Our target is a biotin--[biotin carboxyl-carrier protein] ligase from Chloroflexota, an enzyme that attaches biotin to a carrier protein. The site combines a stretch of strand with neighbouring helices and loops, and the binder is a nanobody of 123 residues.

Here is the target sequence: MNQSTLKKQLAKLNPGGLRYFDSVGSTNDEALAWATEGAKDFSLVVADEQTHGRGRLDRKWFTPKGSAIAMSLILRPSAPMRPHLSRTVGLAALSISDACLTLGLSPKIKWPNDILLGGKKVAGILVETVWSGGEADSLVIGMGINASRESLPPVESLRFPATSLEDELGNSPKREEFIFLTLEALAKWRNQIDGDGFIEAWREKLAFRGEVVQIRAGDDEPISGIIDGLDSDGSLRVRDEHDKIVSVRFGDVSLRPSA

And here is the starting nanobody: EVQLLESGGGLVQPGGSLRLSCAASGFTFDDYLMSWVRQAPGKGPEWVSGIRGRINFTYYADSVKGRFTISRDNSKNTLYLQMNSLRAEDTAVYYCARHANGYIFNPLDYEYRGQGTLVTVSS

Here is the predicted structure of the unmutated complex.
Amino acid sequence: MNQSTLKKQLAKLNPGGLRYFDSVGSTNDEALAWATEGAKDFSLVVADEQTHGRGRLDRKWFTPKGSAIAMSLILRPSAPMRPHLSRTVGLAALSISDACLTLGLSPKIKWPNDILLGGKKVAGILVETVWSGGEADSLVIGMGINASRESLPPVESLRFPATSLEDELGNSPKREEFIFLTLEALAKWRNQIDGDGFIEAWREKLAFRGEVVQIRAGDDEPISGIIDGLDSDGSLRVRDEHDKIVSVRFGDVSLRPSA
Amino acid sequence: EVQLLESGGGLVQPGGSLRLSCAASGFTFDDYLMSWVRQAPGKGPEWVSGIRGRINFTYYADSVKGRFTISRDNSKNTLYLQMNSLRAEDTAVYYCARHANGYIFNPLDYEYRGQGTLVTVSS
């Protein structure tokens, strides 16, 4: 994978720009800088290796050379999109899911930002915002996908089981092809981000739906309950131990231990 | 444990200056977008300024542009706000806030804030 092969693969999508790096600190940081410099809508940053890849909650994203997809997409919100920016994680999640479906895989979305294959994490999403005067000027959608087995961290360092596209398919797809499938789906889902169909599609793919889960948000006590679905803003609906619906905006989902 | 401790508030005359500090602990400071948020007596919270962790991007509310400067020293886990040309309407409790990575679509959507430091601008 290089600048030239990726540019060819993505030509049909007419991206606003493309920056490819053999190695970079974080594709999100590069995309934030480029967005501030005036990058066009639908501009893409891709790296073969990240030295400081970020995840949520002080977590790191593991991106060894030649084995992962590390990309960040710059979007400039349109007027219809602006009331629905909270749905942007769902935009990425549905897009990666569609790419997986095209390859014959069966994805689920572990709220808020993980894609699962066979109950194991294959991808993570990190959305960041460039603000102007307290309003969103642009969004940076970071996507990390485990393409080959070598992208998986050592088992003892995992907080949640992980898999790769290679493990699930029996062979590695070309990384440029998976990037294309993801961005092609994203361009289509973006046009629907303001509709009920968008949020319904996201709800349909939720992992652990109907199961007893624990949700931890910050230092607050964990909420225990059953996933009921999503609110229209992408918040997780949980039916708690008192049979009340609690809407959670931020957090990390885990299955409640049986013991 | 995430802790944010603001200091540097006080009484100042219009046109004066103050420098606020926020000492952070319990997390990897460098990785987080940090903001100053203020709340005037009897009013709702107002976002003032934000700064990214590892890259030097700063954001300002229109009401403070050109007068306030946000900065950070990652080696000291400290956030700063230099406030110049202060006005009576800048009177508020000022809070240091840490945003959640990957969820920030509104500047007032932060995970943690400190106890605040009072700034009073009065003649």

Numbering runs sequentially along each chain, without an antibody scheme. On the target, keep in mind the strand from L126 to W131, helical patches around L32 and L85, and loops around R56 and F250. Every structure and outcome here is computed rather than measured, and may be mistaken. Each trial mutates the best design so far, which we call the incumbent.

We begin with R52G and Y103F. The binder's R52, in CDR2, lies against target L32, forms a salt bridge with E128 and hydrogen-bonds to the T129 backbone. Its Y103, in CDR3, touches target R56, P112 and F250. With these mutations, the binder is predicted to hold the target less tightly, so the start stays. F103 trades R56 for target V89, while G52 has no steady contact, plausibly the greater loss.

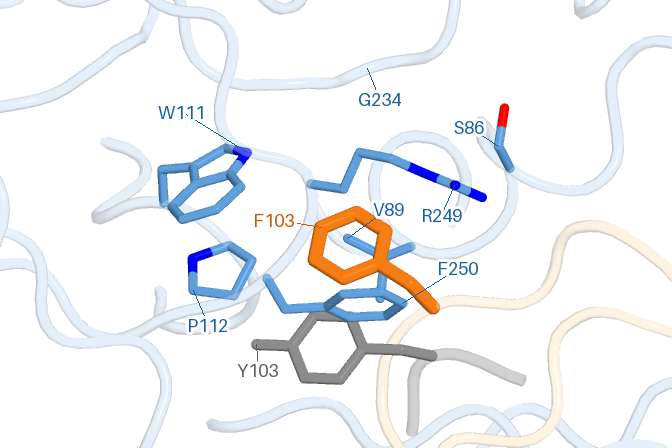
Y103F near target V89, P112 and F250, with the old side chain gray, the new one orange and target residues blue. These views use one predicted model apiece and draw its polar contacts as dashes; the discussion ignores those that don't recur across predictions.

Next, R52S replaces the same arginine, and Y112D replaces a CDR3 tyrosine that hydrogen-bonds to the backbone of target D219. This variant is expected to associate less readily than the incumbent, and is dropped. Neither new residue keeps a steady contact; serine is probably too short to span target L32 and E128.

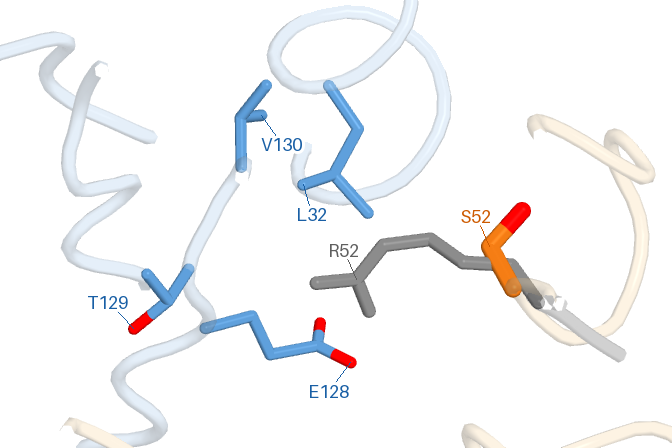
R52S beside target L32, E128, T129 and V130.

Now take I55F and E111D. In CDR2, I55 rests on target D29 and L32; in CDR3, E111 only grazes target L57. The prediction places this binder roughly alongside the incumbent, which stays. F55 keeps D29 alone and D111 has no steady partner, so extra bulk at 55 seems to buy little.

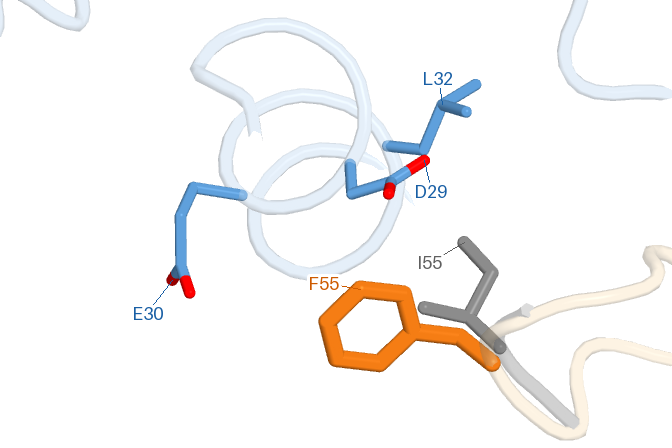
I55F beside target D29, E30 and L32.

E111D returns with Y112T, again replacing the tyrosine bonded to target D219. Versus the incumbent, modelled binding is about equal, and we keep neither mutation. Both new side chains lack steady contacts. That bond looks dispensable, which points to R52S as the likelier cause of the second trial's loss.

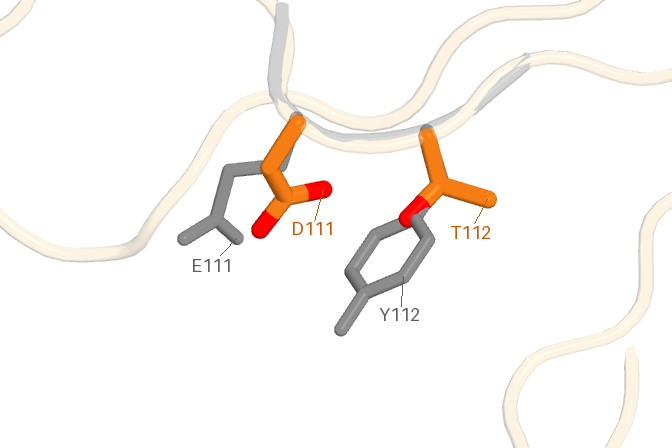
Y112T and E111D, with the old binder laid onto the new pose and no target residue near enough to draw.

Consider T28K, R52D and G102T together. Besides the familiar arginine, these replace T28 in CDR1, which brushes target D58, and G102 in CDR3, which brushes target L126, V127 and E128. The binder bearing them is predicted to fall far below the incumbent and is discarded. It cannot be placed reliably, so we have no new contacts to read. An aspartate near target E128 might be repelled, but that is conjecture.

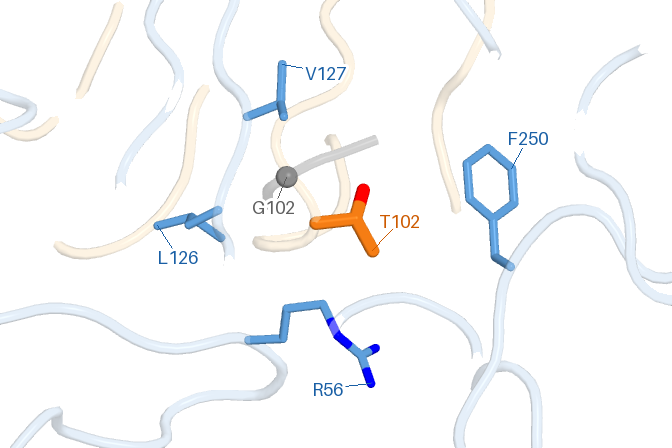
G102T near target R56, L126, V127 and F250, with the variant laid onto the earlier design's pose.

Our next pair is S35V and F57I. In CDR1, S35 scarcely reaches target W131; in CDR2, F57 lies across target L32, A33 and T36. With this pair, computed binding is tighter, and we have a new incumbent. I57 keeps only L32, V35 has no steady contact, and binder T28 gains hydrogen bonds to target D58 and K60. Perhaps the nanobody settles differently, but neither mutation can take the credit alone.

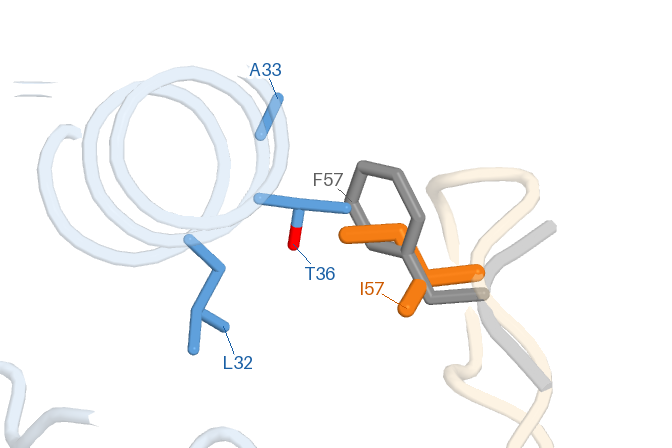
F57I beside target L32, A33 and T36.

From there we try T28N and Y59I. Binder T28 makes the bonds we just saw, and Y59, in CDR2, covers target V130 and W131. The variant is predicted to associate far less readily, so it is dropped. N28 still bonds to D58 but loses K60. I59 loses V130, and binder L33 and H99 come off W131. Thinner packing around that end of the strand may explain the fall.

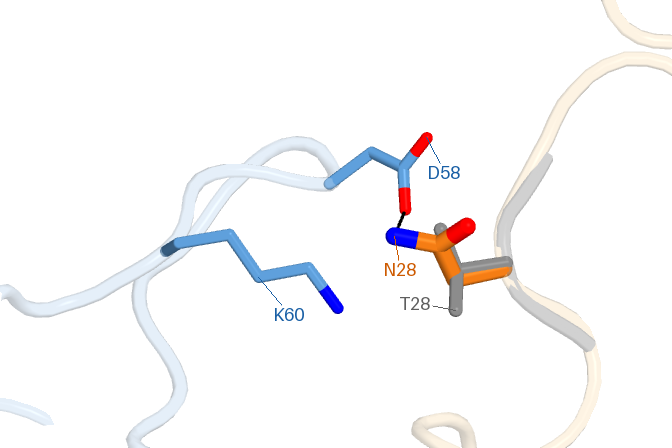
T28N beside target D58 and K60.

What about Y32N with G102Y? In CDR1, Y32 leans on target D58 and bonds to its backbone, while binder G102 now pairs backbone to backbone with target V127. This binder is expected to rank about level with the incumbent, which remains. N32 hydrogen-bonds to D58, and Y102 meets target R56, L57 and F250 without the backbone pairing. New packing may simply offset what is lost.

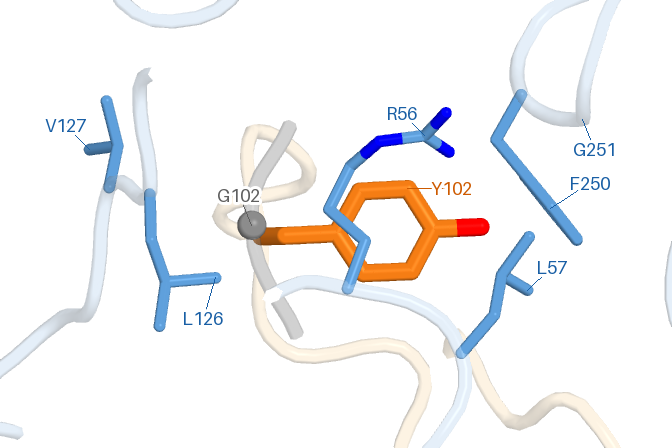
G102Y among target R56, L57, L126, V127 and F250.

Then come L33R and D109F. L33, in CDR1, sits against target W131, and D109, in CDR3, forms a salt bridge with target R249. Versus the incumbent, predicted binding is far worse, and both are discarded. No dependable pose emerges. Putting a charge into the packing around W131 could be costly, as could removing the salt bridge.

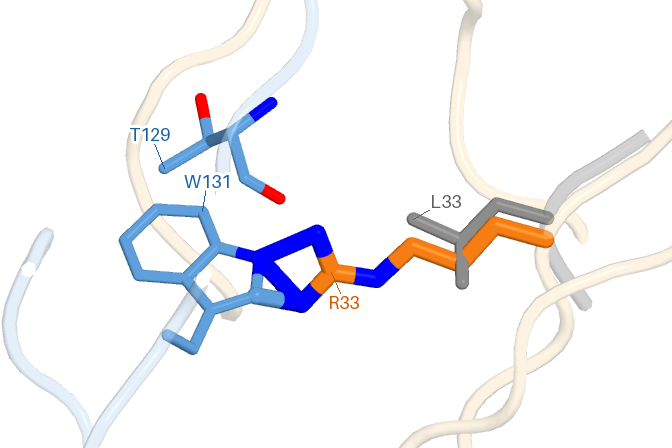
L33R with target T129 and W131.

Within CDR3, we turn to H99I and F105L. H99 touches target W131; F105 nestles among target L85, S86, V127 and L139, with its backbone bonded to W131. The binder bearing these is modelled to perform much like the incumbent, which stays. I99 has no steady contact and L105 keeps only L85 and S86, suggesting that neither ring is essential.

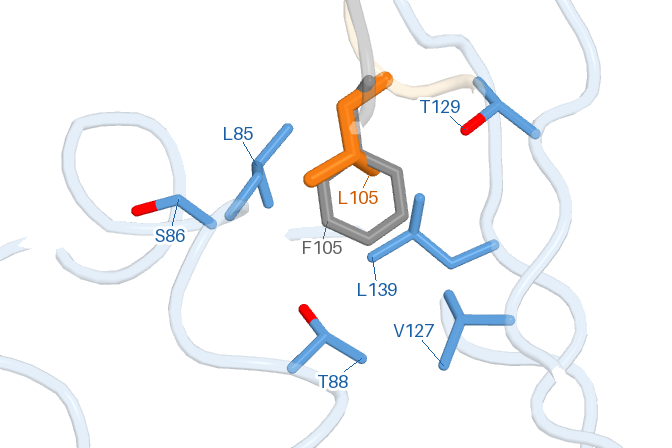
F105L among target L85, S86, V127 and L139.

Back in CDR2, I55N and I57Q replace isoleucines that both touch target L32, with I55 also reaching target D29. With these mutations, the binder is predicted to bind far less tightly, and we keep the isoleucines. The pose is too uncertain to interpret, though polar amides would plausibly make poor partners for a leucine.

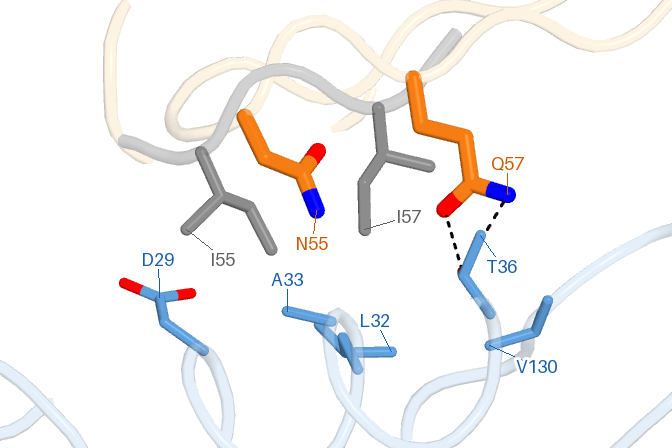
I55N and I57Q with target D29, L32, A33 and T36.

Now we combine R52H, R54Y and Y103F. Binder R52 still engages target L32, E128 and T129, and binder R54, in CDR2, touches the target's H52. Binder Y103 contacts target P112 and F250 and hydrogen-bonds to R56. The variant is expected to associate less readily and is set aside. The new histidine retains only L32, Y54 moves to target D29, and F103 keeps its packing without the bond. Once more, shorter reach at 52 is a reasonable suspect.

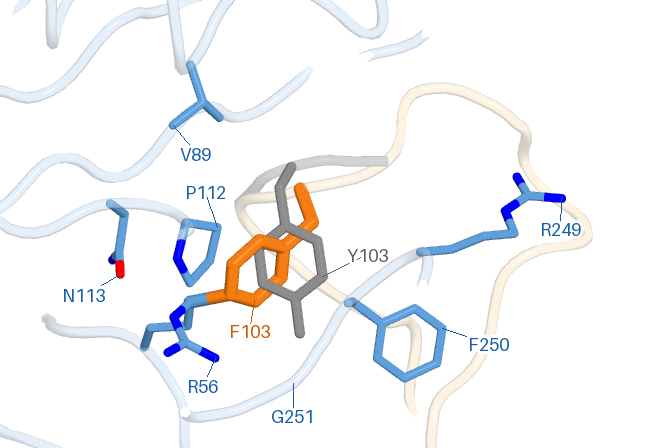
Y103F among target R56, V89, P112 and F250.

R54Y appears again, now with L33Y, replacing the binder residues that touch target H52 and W131 respectively. The prediction ranks this binder far below the incumbent, so neither carries forward. Yet Y33 both touches and hydrogen-bonds to W131, and Y54 reaches target D29, R54 and K60. Elsewhere, binder T28 loses bonds to target D58 and K60, and binder H99 leaves W131. The tyrosines may make their contacts at their neighbours' expense.

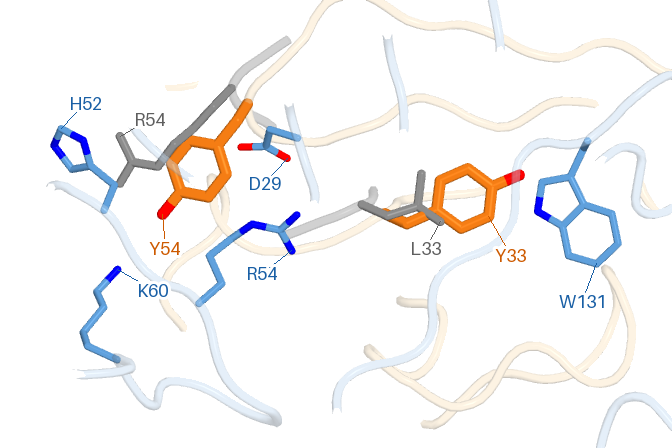
L33Y and R54Y with target D29, H52, R54, K60 and W131.

Suppose R54Y comes instead with T28K and H99Y, changing the binder's contacts with target H52, with D58 and K60, and with W131. Versus the incumbent, computed binding is about the same, and nothing is adopted. Y99 keeps W131, Y54 skims target D29, and K28 sits near the like-charged K60. Binder Y103 gains contacts with target V89 and I125, which may compensate. So R54Y need not be costly in every setting.

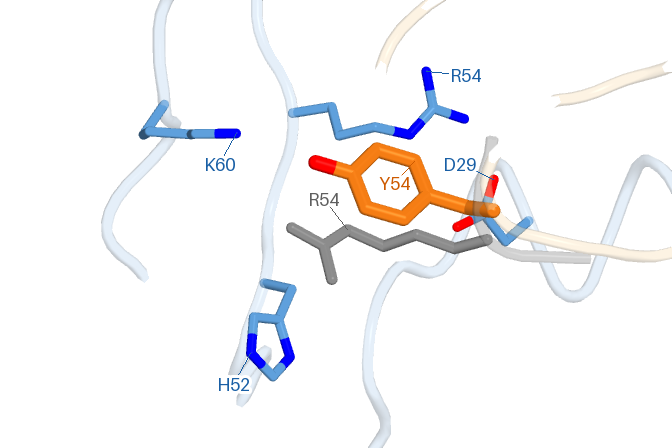
Binder R54Y near target D29, H52, R54 and K60.

Next are three CDR3 neighbours, Y103F, I104V and F105I. Y103 meets target R56, P112 and F250, I104 touches F250, and F105 occupies the patch around target L85. The binder bearing them is predicted to outperform the incumbent, and takes its place. F103 loses the hydrogen bond to R56 but adds target V89 and R249. V104 keeps F250, and I105 keeps L85 and the backbone bond to target W131. Trimmer nonpolar side chains may seat the loop better, though we cannot separate their effects.

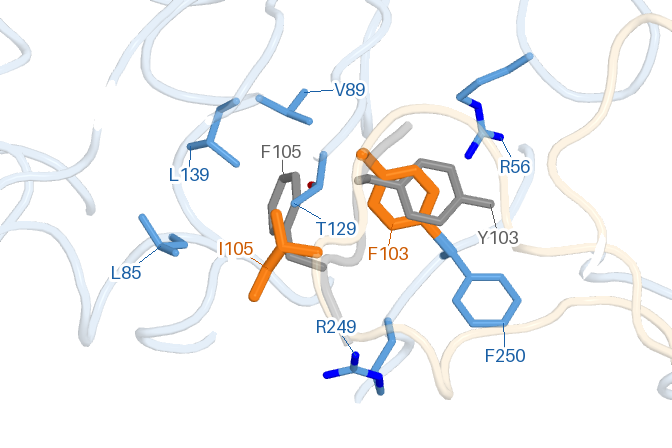
Y103F and F105I among target R56, L85, V89, R249 and F250.

On that design we try R52W and N101I. Binder R52 has its usual contacts with target L32, E128 and T129, while N101, in CDR3, only skirts target R54, R56, L126 and E128. With this pair, modelled binding is tighter, and both carry forward. W52 lies against L32 and E128, and I101 fits against target R54, G55, R56 and L126. Tryptophan may preserve the reach that smaller replacements lacked, while isoleucine probably adds nonpolar packing.

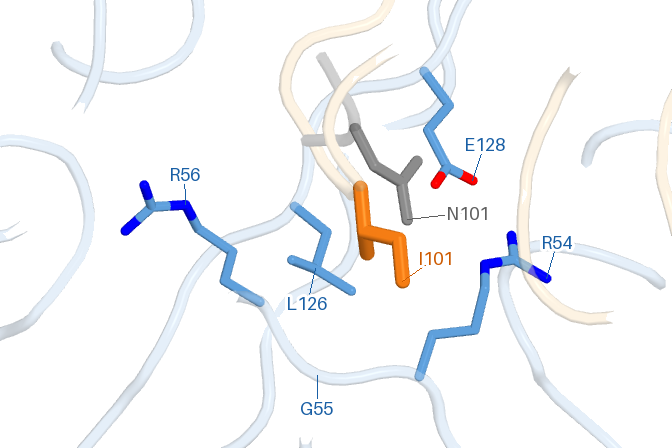
N101I among target R54, G55, R56, L126 and E128.

Now I101N reverses the mutation that made those contacts, and N106H changes a CDR3 residue that hardly meets target W131. The variant is predicted to associate far less readily, so the incumbent stands. N101 makes only glancing contacts, and H106 remains marginal at W131. This supports a role for the isoleucine's packing, although the histidine could share the blame.

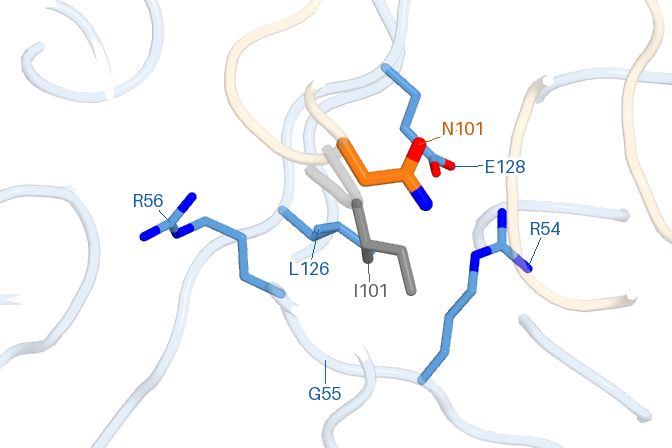
I101N among target R54, G55, R56, L126 and E128.

The best design overall carries S35V, R52W, F57I, N101I, Y103F, I104V and F105I. Its predicted binding ranks far above the start's, with a confidently modelled interface.

Here is its sequence: EVQLLESGGGLVQPGGSLRLSCAASGFTFDDYLMVWVRQAPGKGPEWVSGIWGRINITYYADSVKGRFTISRDNSKNTLYLQMNSLRAEDTAVYYCARHAIGFVINPLDYEYRGQGTLVTVSS

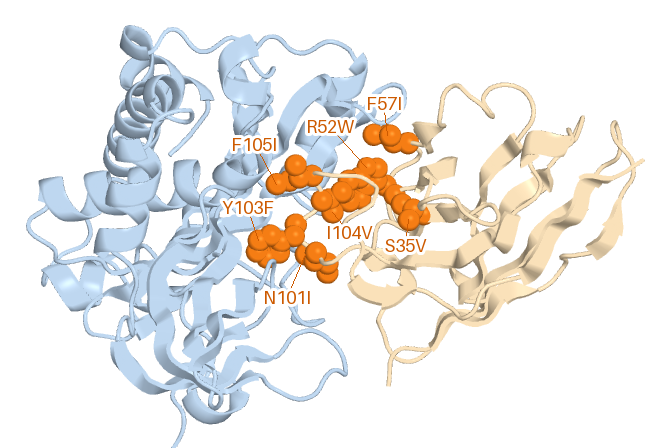
The whole final complex, with the target pale blue, the binder pale orange and side chains that differ from the start as orange spheres.

So what does this target want? The predictions favor a CDR3 whose backbone, from 102 to 104, pairs with the target strand at V127 and T129. Around that pairing they favor nonpolar side chains: isoleucine at 101 against target R54 to R56 and L126, phenylalanine at 103 among target V89, P112 and F250, and compact branched residues at 104 and 105.

In CDR2, they favor a large residue at 52 that spans target L32 and E128, with no strict need for a salt bridge, and hydrophobic residues at 55 and 57 against the helix. Binder L33, W47, Y59, H99 and P107 surround target W131, while binder T28, D31 and Y32 offer polar contacts to target D58 and K60. Binder positions 99, 111 and 112 appear more forgiving.

Because the mutations came in groups, the warnings are inferences too. The predictions argue against small or acidic residues at binder position 52, polar amides at 55, 57 and 101, and charge or extra bulk at 33. They also favor keeping the aromatic ring at 59, and with it the packing around target W131.